Among the charged side chains on this face of the target, one greasy aromatic stands out: a phenylalanine on a helix, with a methionine and an isoleucine nearby. The target is the energy transducer TonB from Providencia alcalifaciens, possibly a single domain of it. TonB passes energy from the inner membrane to transporters in the outer membrane.

Target sequence: MKREIDRHKQYPRRARKMRIQGDIQVQFDVTEKGELVNAKVVDSEKSQFFEQAILDAIKRCKPLGKPPENMNRKMILKINFKLD

The binder is a nanobody, numbered here sequentially along the chain shown.

Starting binder sequence: QVQLQESGGGLVQAGGSLRLSCTTSGLISRISIVSWFRQAPGEEREFVGAITSREGDTDYADSVKGRFTISRDNAKNTFYLQMNSLKTEDTAVYYCAAYVRGPYNPSKTYQYWGQGTQVTVSS

Computed backbone of the complex, before any changes:
């Protein structure tokens, strides 16, 4: 799931120019069809630079299929933004 | 408006230490990130490091990691760049810059800059 989000994330141009890196937490729900919904970025001083990139990446994720019945459907993930 | 003034630059021998100050004034409560940059003659301006205003989260360029430290003194509204183990390649004019969070700044980066302070590292 994190790997699918990472496939679609794009480093924001403003953050790159400002040399801003960081880890941003995101919360979302997983539906019975494996869709990612109700995404919300956890506020922090750096979140303003990455919020839209994370939300856009989640919108691009294809449903991953029916999740296992014992999996928590409320997810919290840390999305990493690192410059070379 | 925010005003920034660097101080503490000077001449230092290689291996030495120097602490730069960035004193902030004006509408400083809106500063969210303070960063240090440097520029040597004939070169592009280079990122040195940054600190987030309230959380104190720091980032550094690879060339200075382990040698330079950024900190803040909230009582003095001053940000510091502690430079240790200085090398001749650290010779540059050092600038502090501030990013102020605003409702309508989609294309802007650091909005406020100091005038710079010269650091010269001799061998």
């Amino acid at each position: 799931m994190k790997r699918e989000i990472d496939r679609h994330k794009q480093y924001p141009r403003r953050a790159r120019k400002m040399r801003i890196q960081g880890d941003i937490q995101v919360q979302f729900d997983v539906t019975e069809k494996g869709e990612l919904v109700n995404a919300k970025v956890v506020d922090s001083e750096k979140s303003q630079f990455f919020e839209q990139a994370i939300l856009d990446a989640i919108k691009r994720c294809k449903p991953l299929g029916k999740p296992p019945e014992n999996m928590n459907r409320k997810m919290i993930l840390k999305i990493n933004f690192k410059l070379d | 408006q925010v005003q920034l003034q660097e101080s503490g630059g000077g001449l230092v021998q290689a291996g030495g230490s120097l602490r730069l100050s960035c004193t902030t004034s004006g509408l400083i409560s809106r500063i969210s990130i303070v960063s240090w940059f440097r520029q040597a003659p004939g070169e592009e301006r280079e990122f040195v490091g940054a600190i987030t205003s309230r959380e104190g989260d720091t980032d550094y360029a690879d060339s200075v990691k382990g040698r330079f430290t950024i900190s803040r003194d909230n009582a003095k509204n001053t940000f510091y760049l502690q430079m240790n183990s200085l090398k001749t390649e650290d010779t540059a004019v050092y600038y502090c810059a501030a990013y102020v969070r605003g409702p309508y700044n989609p294309s802007k980066t650091y909005q406020y800059w100091g005038q710079g302070t010269q650091v010269t590292v001799s061998s």

The phenylalanine is Phe49, and its greasy neighbors are Met18 and Ile20. Around them lie basic Arg14, Arg19 and Lys46, and acidic Asp43 and Glu45. In the starting design, the binder's Ile33 (CDR1) and Tyr99 (CDR3) cover Phe49, while CDR2 works along the loop holding Glu45 and Lys46. Structures and binding outcomes alike are computed from predicted complexes; nothing here is measured. The starting design is the first running best, and each step edits the running best of that moment.

## Step 1: isoleucine 33 to alanine

Ile33, in the binder's CDR1, packs against the target's Ile20 and Phe49. Isoleucine 33 to alanine, when placed in the running best, is predicted to shift binding unfavorably, and by a large margin. The starting design stays. The model finds no reliable placement for the variant, so there are no new contacts to read. Alanine is still nonpolar but much smaller, which probably leaves the greasy patch poorly covered.

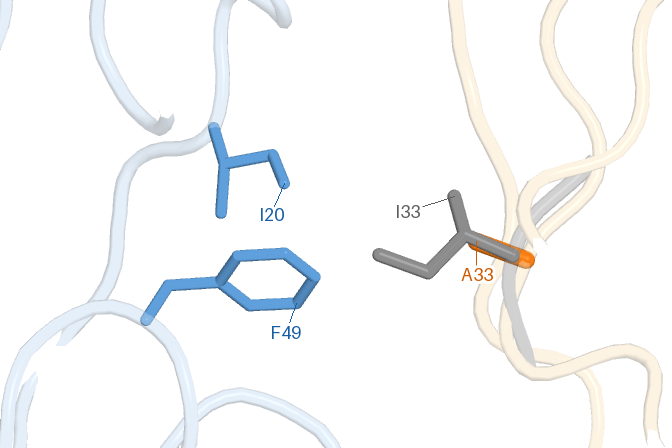
Isoleucine 33 to alanine, old side chain gray and new one orange, laid onto the earlier design's pose with target residues Ile20 and Phe49 in blue. Dashes in these pictures mark polar contacts in a single prediction; the text counts only contacts that most of the models share.

## Step 2: aspartate 59 to proline, tyrosine 110 to phenylalanine

Asp59, in CDR2, forms a salt bridge with the target's Lys46. Tyr110, in CDR3, packs on Met18 and its side chain hydrogen-bonds to that residue's backbone. Swap in both and the binder is predicted to end up far weaker, so neither is carried forward. No trustworthy pose emerges. Proline cannot pair with a lysine, and phenylalanine lacks the hydroxyl needed for the hydrogen bond; the pair leaves open which loss matters more.

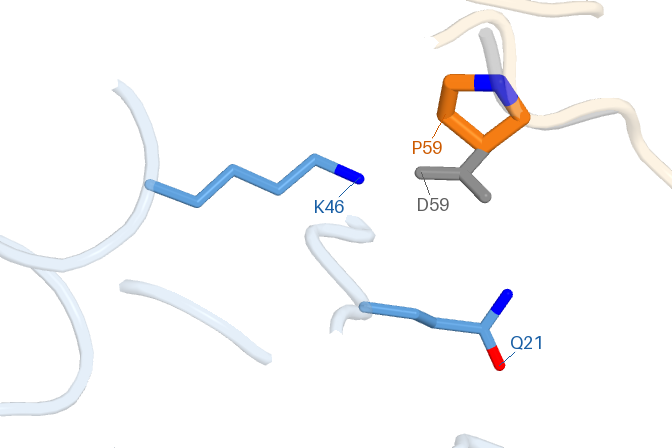
Aspartate 59 to proline, laid onto the earlier design's pose, with target residues Gln21 and Lys46.

## Step 3: tyrosine 99 to phenylalanine, tyrosine 110 to proline

Tyr99 hydrogen-bonds to the target's Arg14 and packs on Met18 and Phe49; Tyr110 holds Met18 as before. If both swaps are applied, binding is predicted to go down, and the running best is unchanged. The interface is not confidently modelled. Phenylalanine keeps the ring at 99 but loses the polar group, while proline at 110 loses both ring and hydroxyl. The two effects cannot be separated.

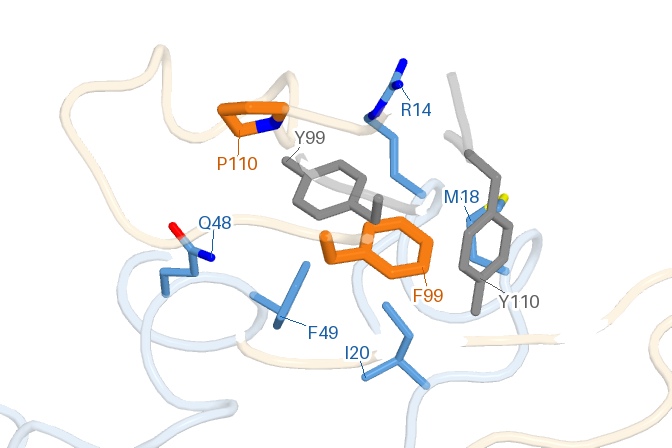
Tyrosine 99 to phenylalanine and tyrosine 110 to proline, with target residues Arg14, Met18, Ile20, Gln48 and Phe49.

## Step 4: isoleucine 33 to valine

This swap returns to Ile33 and its contacts with the target's Ile20 and Phe49, and trims the side chain by a single carbon. Carrying valine 33, the binder is predicted to form an interaction far weaker than that of the running best, which stays in place. Again the model commits to no pose. Valine is as greasy in kind as isoleucine, so the likely issue is size, in line with alanine at the same position.

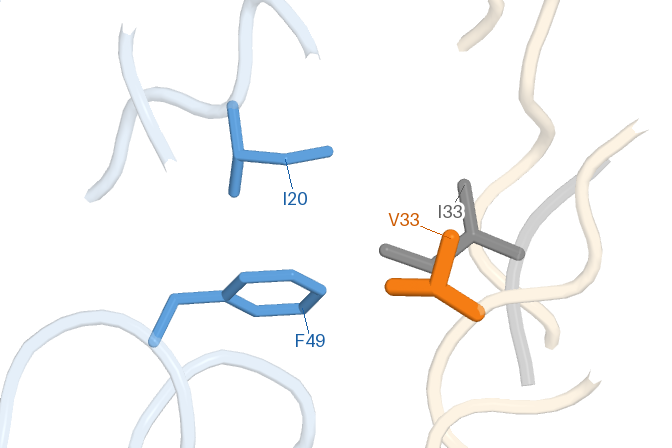
Isoleucine 33 to valine, with target residues Ile20 and Phe49.

## Step 5: aspartate 57 to tryptophan, threonine 109 to methionine

Asp57, in CDR2, forms a salt bridge with the target's Lys46; Thr109, in CDR3, packs on Met18. Together these swaps probably impair binding, with a large predicted drop, and both are set aside. The new contacts cannot be read with confidence. Tryptophan gives up the negative charge that faces Lys46, and methionine is bulkier than threonine; either could contribute.

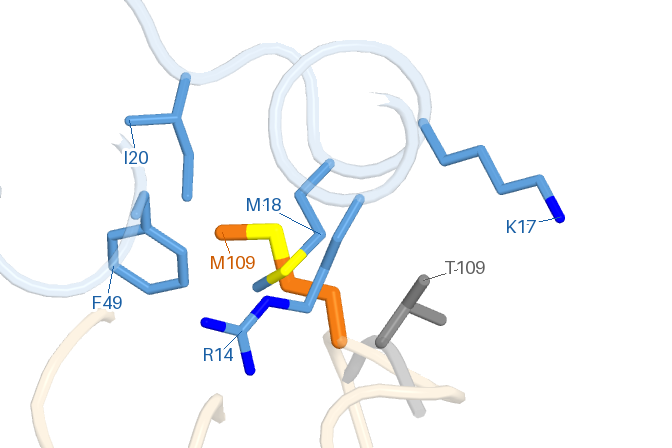
Threonine 109 to methionine, laid onto the earlier design's pose, with target residues Arg14, Lys17, Met18, Ile20 and Phe49.

## Step 6: threonine 52 to glutamine, threonine 109 to isoleucine

Thr52, in CDR2, hydrogen-bonds to the target's Glu45 and packs on Glu45 and Lys46. Thr109 rests on Met18. Placed in the running best, the two swaps are predicted to shift binding unfavorably and strongly, so the starting design still stands. No dependable interface is predicted. Both new side chains are larger than threonine, which may crowd close-packed spots, though the pair cannot show which one.

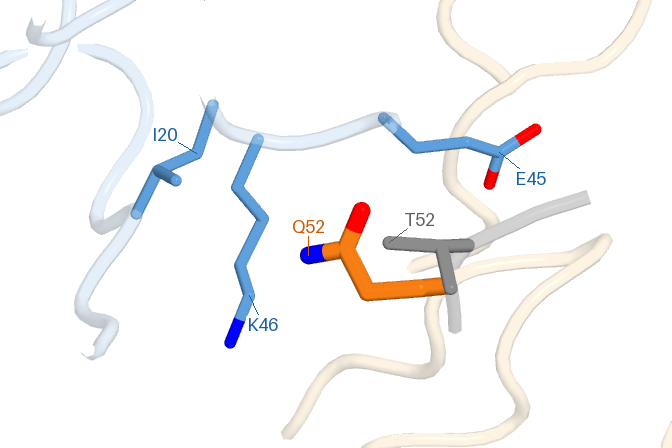
Threonine 52 to glutamine, with target residues Ile20, Glu45 and Lys46.

## Step 7: glycine 56 to asparagine, threonine 109 to alanine

Gly56, in CDR2, makes only marginal contact with the target's Glu45, while Thr109 packs on Met18. Swap in both and the binder is predicted to end up weaker; the running best does not change. The variant's pose is uncertain. Alanine offers Met18 less surface than threonine does, a plausible cost, but asparagine 56 may share the blame.

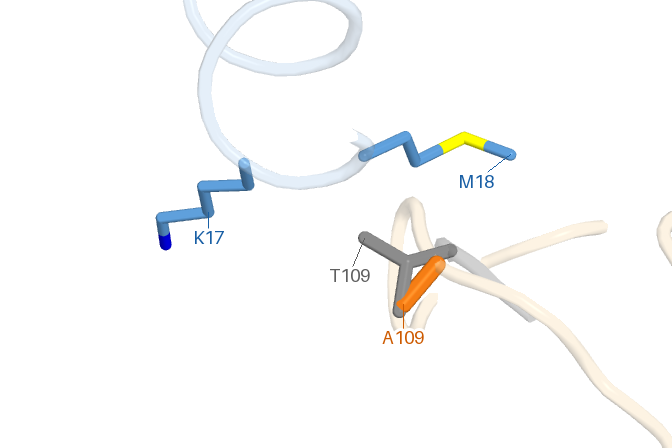
Threonine 109 to alanine, with target residues Lys17 and Met18.

## Step 8: threonine 52 to tyrosine, glycine 56 to histidine

Thr52 again starts from its hydrogen bond to the target's Glu45 and its packing on Glu45 and Lys46; Gly56 starts from almost nothing. If both swaps are applied, binding is predicted to go up, and this double variant becomes the running best. Tyr52 now packs on Ile20 as well as Glu45 and Lys46, while His56 has no steady contact. Elsewhere, the binder's Ser32 hydrogen-bonds to Glu45 and Arg54 reaches Asp43 and Ser44, though Ser53 and Glu55 lose backbone hydrogen bonds to Glu45. The larger aromatic surface at 52 may help, but histidine's share is unknown.

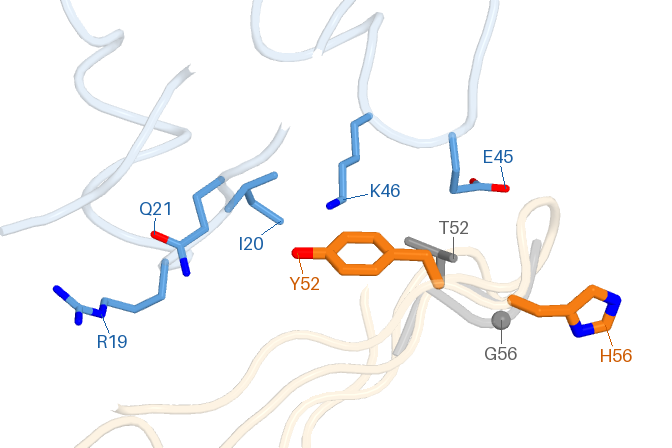
Threonine 52 to tyrosine and glycine 56 to histidine, with target residues Arg19, Ile20, Gln21, Glu45 and Lys46.

## Step 9: serine 107 to arginine

Ser107, in CDR3, just grazes the target's Arg14. Carrying arginine 107, the binder is predicted to form a stronger interaction than the running best, and the swap is kept. Arg107 itself has no steady contact with the target. The model instead shows Ser32 hydrogen-bonding to Gln48, and the backbones of Asn105 and Lys108 hydrogen-bonding to Arg14. The swap stands alone, so the gain is its own, but the contacts do not explain how it arises.

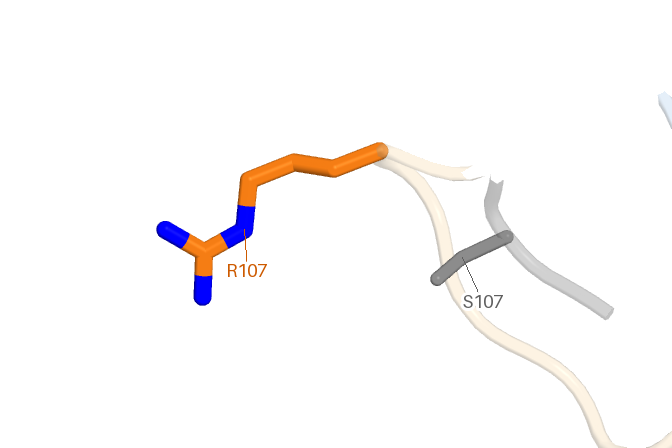
Serine 107 to arginine, the old binder laid onto the new pose, with no target residue close enough to be drawn.

## Step 10: serine 53 to aspartate

Ser53, in CDR2, sits at the edge of contact with the target's Glu45. Aspartate here probably impairs binding, by the prediction, and serine is retained. Asp53 lies close to Glu45, negative beside negative. Ser32 loses its hydrogen bonds to Glu45 and Gln48, and Glu55 no longer packs on Ser44. Repulsion between the two acids is the likely reason.

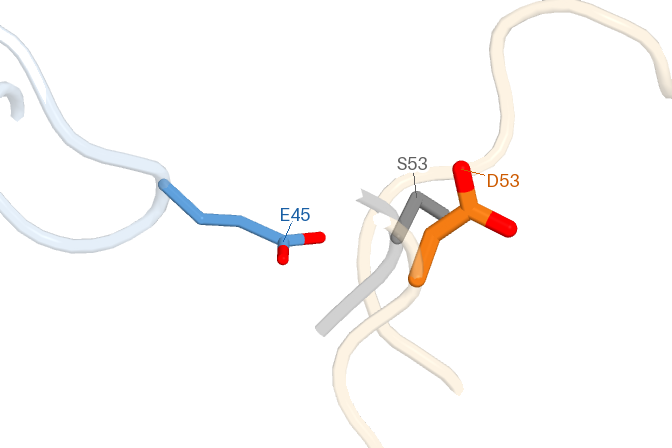
Serine 53 to aspartate, with target residue Glu45.

## Step 11: tyrosine 99 to glutamine, tyrosine 110 to asparagine

Both CDR3 tyrosines change at once: Tyr99, with its hydrogen bond to the target's Arg14 and packing on Met18 and Phe49, and Tyr110, bonded to and packed on Met18. Placed in the running best, these swaps are predicted to shift binding unfavorably by a wide margin, and they are dropped. The complex is not resolved with any confidence. Both replacements are polar but lack a ring, so lost aromatic packing is a reasonable inference for the pair.

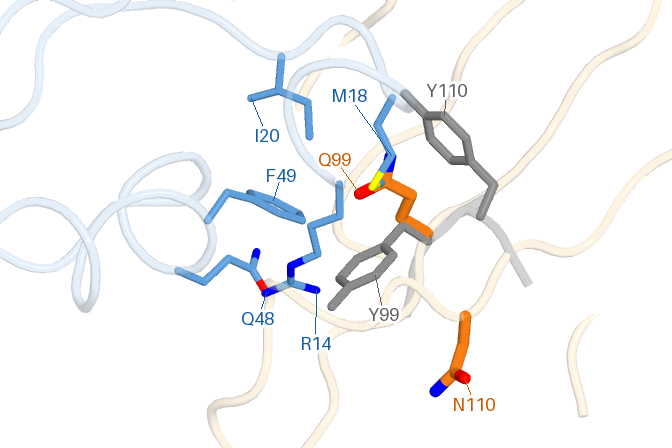
Tyrosine 99 to glutamine and tyrosine 110 to asparagine, laid onto the earlier design's pose, with target residues Arg14, Met18, Ile20, Gln48 and Phe49.

## Step 12: isoleucine 33 to glycine, aspartate 59 to glycine

Ile33 covers the target's Ile20 and Phe49; Asp59 forms a salt bridge with Lys46. Swap in glycine at both and the binder is predicted to end up much weaker, leaving the running best as it was. No pose can be relied on. Glycine has no side chain to offer either the greasy patch or the lysine.

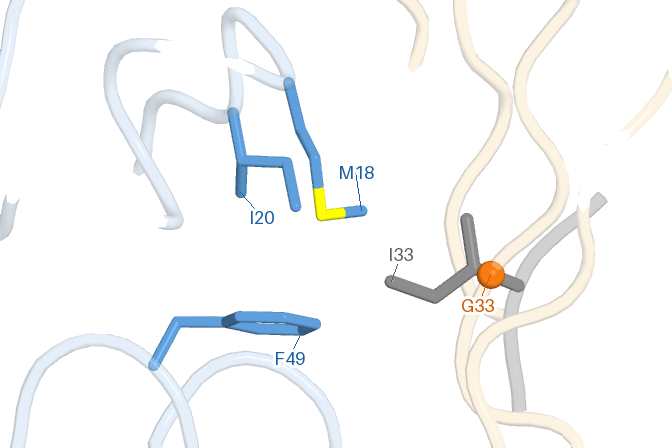
Isoleucine 33 to glycine, with target residues Met18, Ile20 and Phe49.

## Step 13: tyrosine 52 to threonine, aspartate 59 to glutamine

The first swap restores the original residue at 52, where Tyr52 packs on the target's Glu45 and Lys46. The second replaces Asp59 and its salt bridge with Lys46. If both are applied, binding is predicted to go up, and the result becomes the running best. Thr52 regains its hydrogen bond to Glu45, as do the backbones of Ser53 and Glu55. The side chain of Gln59 hydrogen-bonds to the backbones of Arg19 and Gln21 and packs on Gln21. In exchange, Ser32 loses its bond to Glu45, and Arg54 its contacts with Asp43 and Ser44. Glutamine's polar side chain suits exposed backbone, but the credit belongs to the pair.

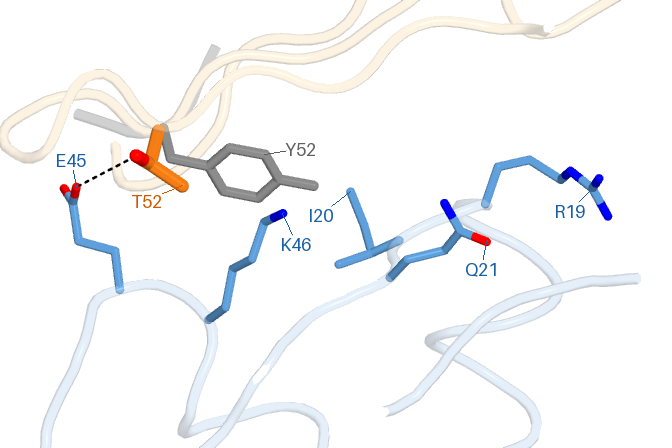
Tyrosine 52 to threonine, with target residues Arg19, Ile20, Gln21, Glu45 and Lys46.

## Step 14: arginine 54 to asparagine

Arg54, in CDR2, forms a salt bridge with the target's Glu45, packs on it, and adds a backbone hydrogen bond. Carrying asparagine 54, the binder is predicted to form a weaker interaction than the running best, so arginine remains. Asn54 still packs on Glu45, but the salt bridge and backbone bond are gone. Ser53 and Asp57 pick up some contacts, while Thr52 loses its hydrogen bond to Glu45. Losing a positive charge beside an acid is the likely cause.

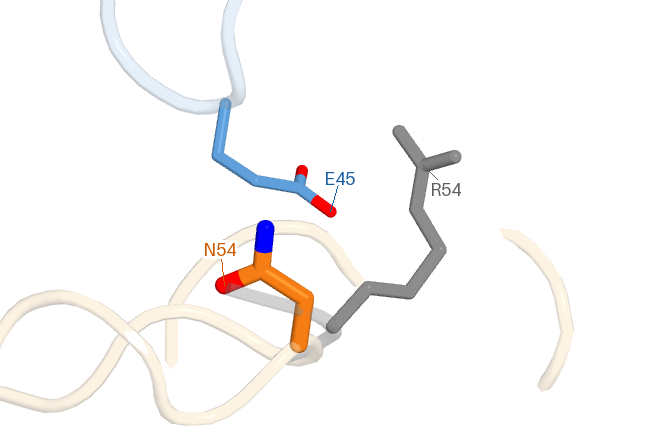
Arginine 54 to asparagine, with target residue Glu45.

## Step 15: serine 32 to leucine, tyrosine 99 to glutamate

Ser32, in CDR1, hydrogen-bonds to the target's Gln48. Tyr99 hydrogen-bonds to Arg14 and packs on Met18, Gln48 and Phe49. Together these swaps probably impair binding, with a large predicted loss, and neither is kept. The model offers no firm interface. Glutamate could in principle attract Arg14, but it brings no ring to the greasy patch, and leucine cannot hydrogen-bond through its side chain.

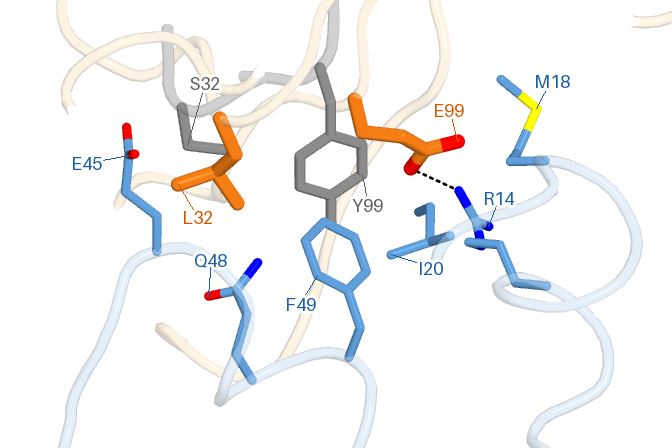
Serine 32 to leucine and tyrosine 99 to glutamate, with target residues Arg14, Met18, Ile20, Glu45, Gln48 and Phe49.

## Step 16: lysine 108 to glycine, tyrosine 110 to proline

Lys108 touches the target's Arg14 through a backbone hydrogen bond, and Tyr110 packs on and bonds to Met18. Placed in the running best, the two swaps are predicted to shift binding unfavorably and heavily; the running best holds. No stable arrangement is predicted. Proline removes the ring and hydroxyl that Tyr110 gives Met18, while glycine may loosen the loop. Their shares are unknown.

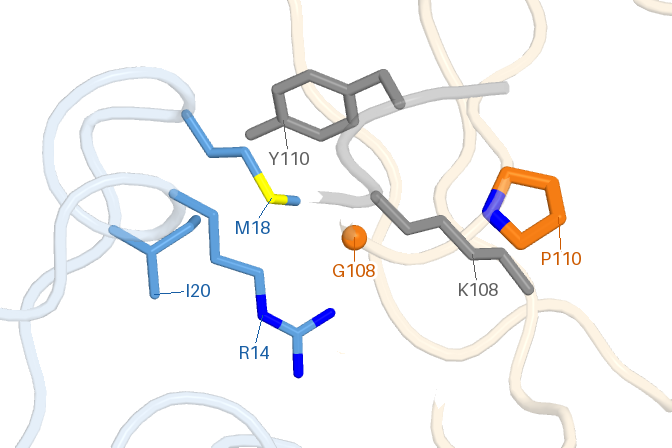
Lysine 108 to glycine and tyrosine 110 to proline, laid onto the earlier design's pose, with target residues Arg14, Met18 and Ile20.

## Overall best and what the target wants

The overall best is the design from step 13, predicted to bind far more strongly than the start. It differs from it by histidine 56, glutamine 59 and arginine 107.

Final binder sequence: QVQLQESGGGLVQAGGSLRLSCTTSGLISRISIVSWFRQAPGEEREFVGAITSREHDTQYADSVKGRFTISRDNAKNTFYLQMNSLKTEDTAVYYCAAYVRGPYNPRKTYQYWGQGTQVTVSS

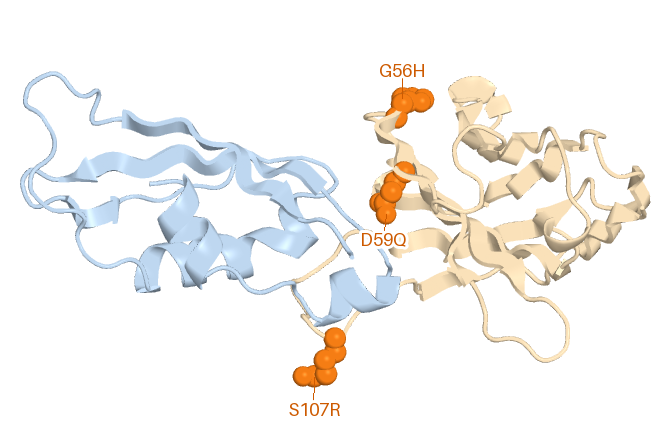
The whole final complex, target pale blue and binder pale orange, with the side chains that differ from the start as orange spheres.

The predictions favor a greasy center. Binder position 33 wants the full bulk of isoleucine against the target's Ile20 and Phe49; valine and alanine each fail alone. Positions 99 and 110 favor tyrosine, which combines a ring with a polar group near Arg14 and Met18, though every replacement there came in a pair. Threonine at 109 also looks worth keeping, with the same doubt.

Around Glu45, the predictions favor a positive charge at 54 and disfavor an added acid at 53; both were tested alone. At 52, threonine and tyrosine both appear in improved designs, while glutamine appears in a failed pair. Asp57 faces Lys46 and is best left acidic, on the evidence of one paired swap. At 59, glutamine reaching the backbones of Arg19 and Gln21 is favored over proline or glycine, again from pairs. Arginine at 107 helps on its own for reasons the contacts do not show, and histidine at 56 is retained without a proven role.

What to avoid, then, is shrinking the greasy core, stripping the CDR3 tyrosines of ring or hydroxyl, and placing new negative charge beside Glu45.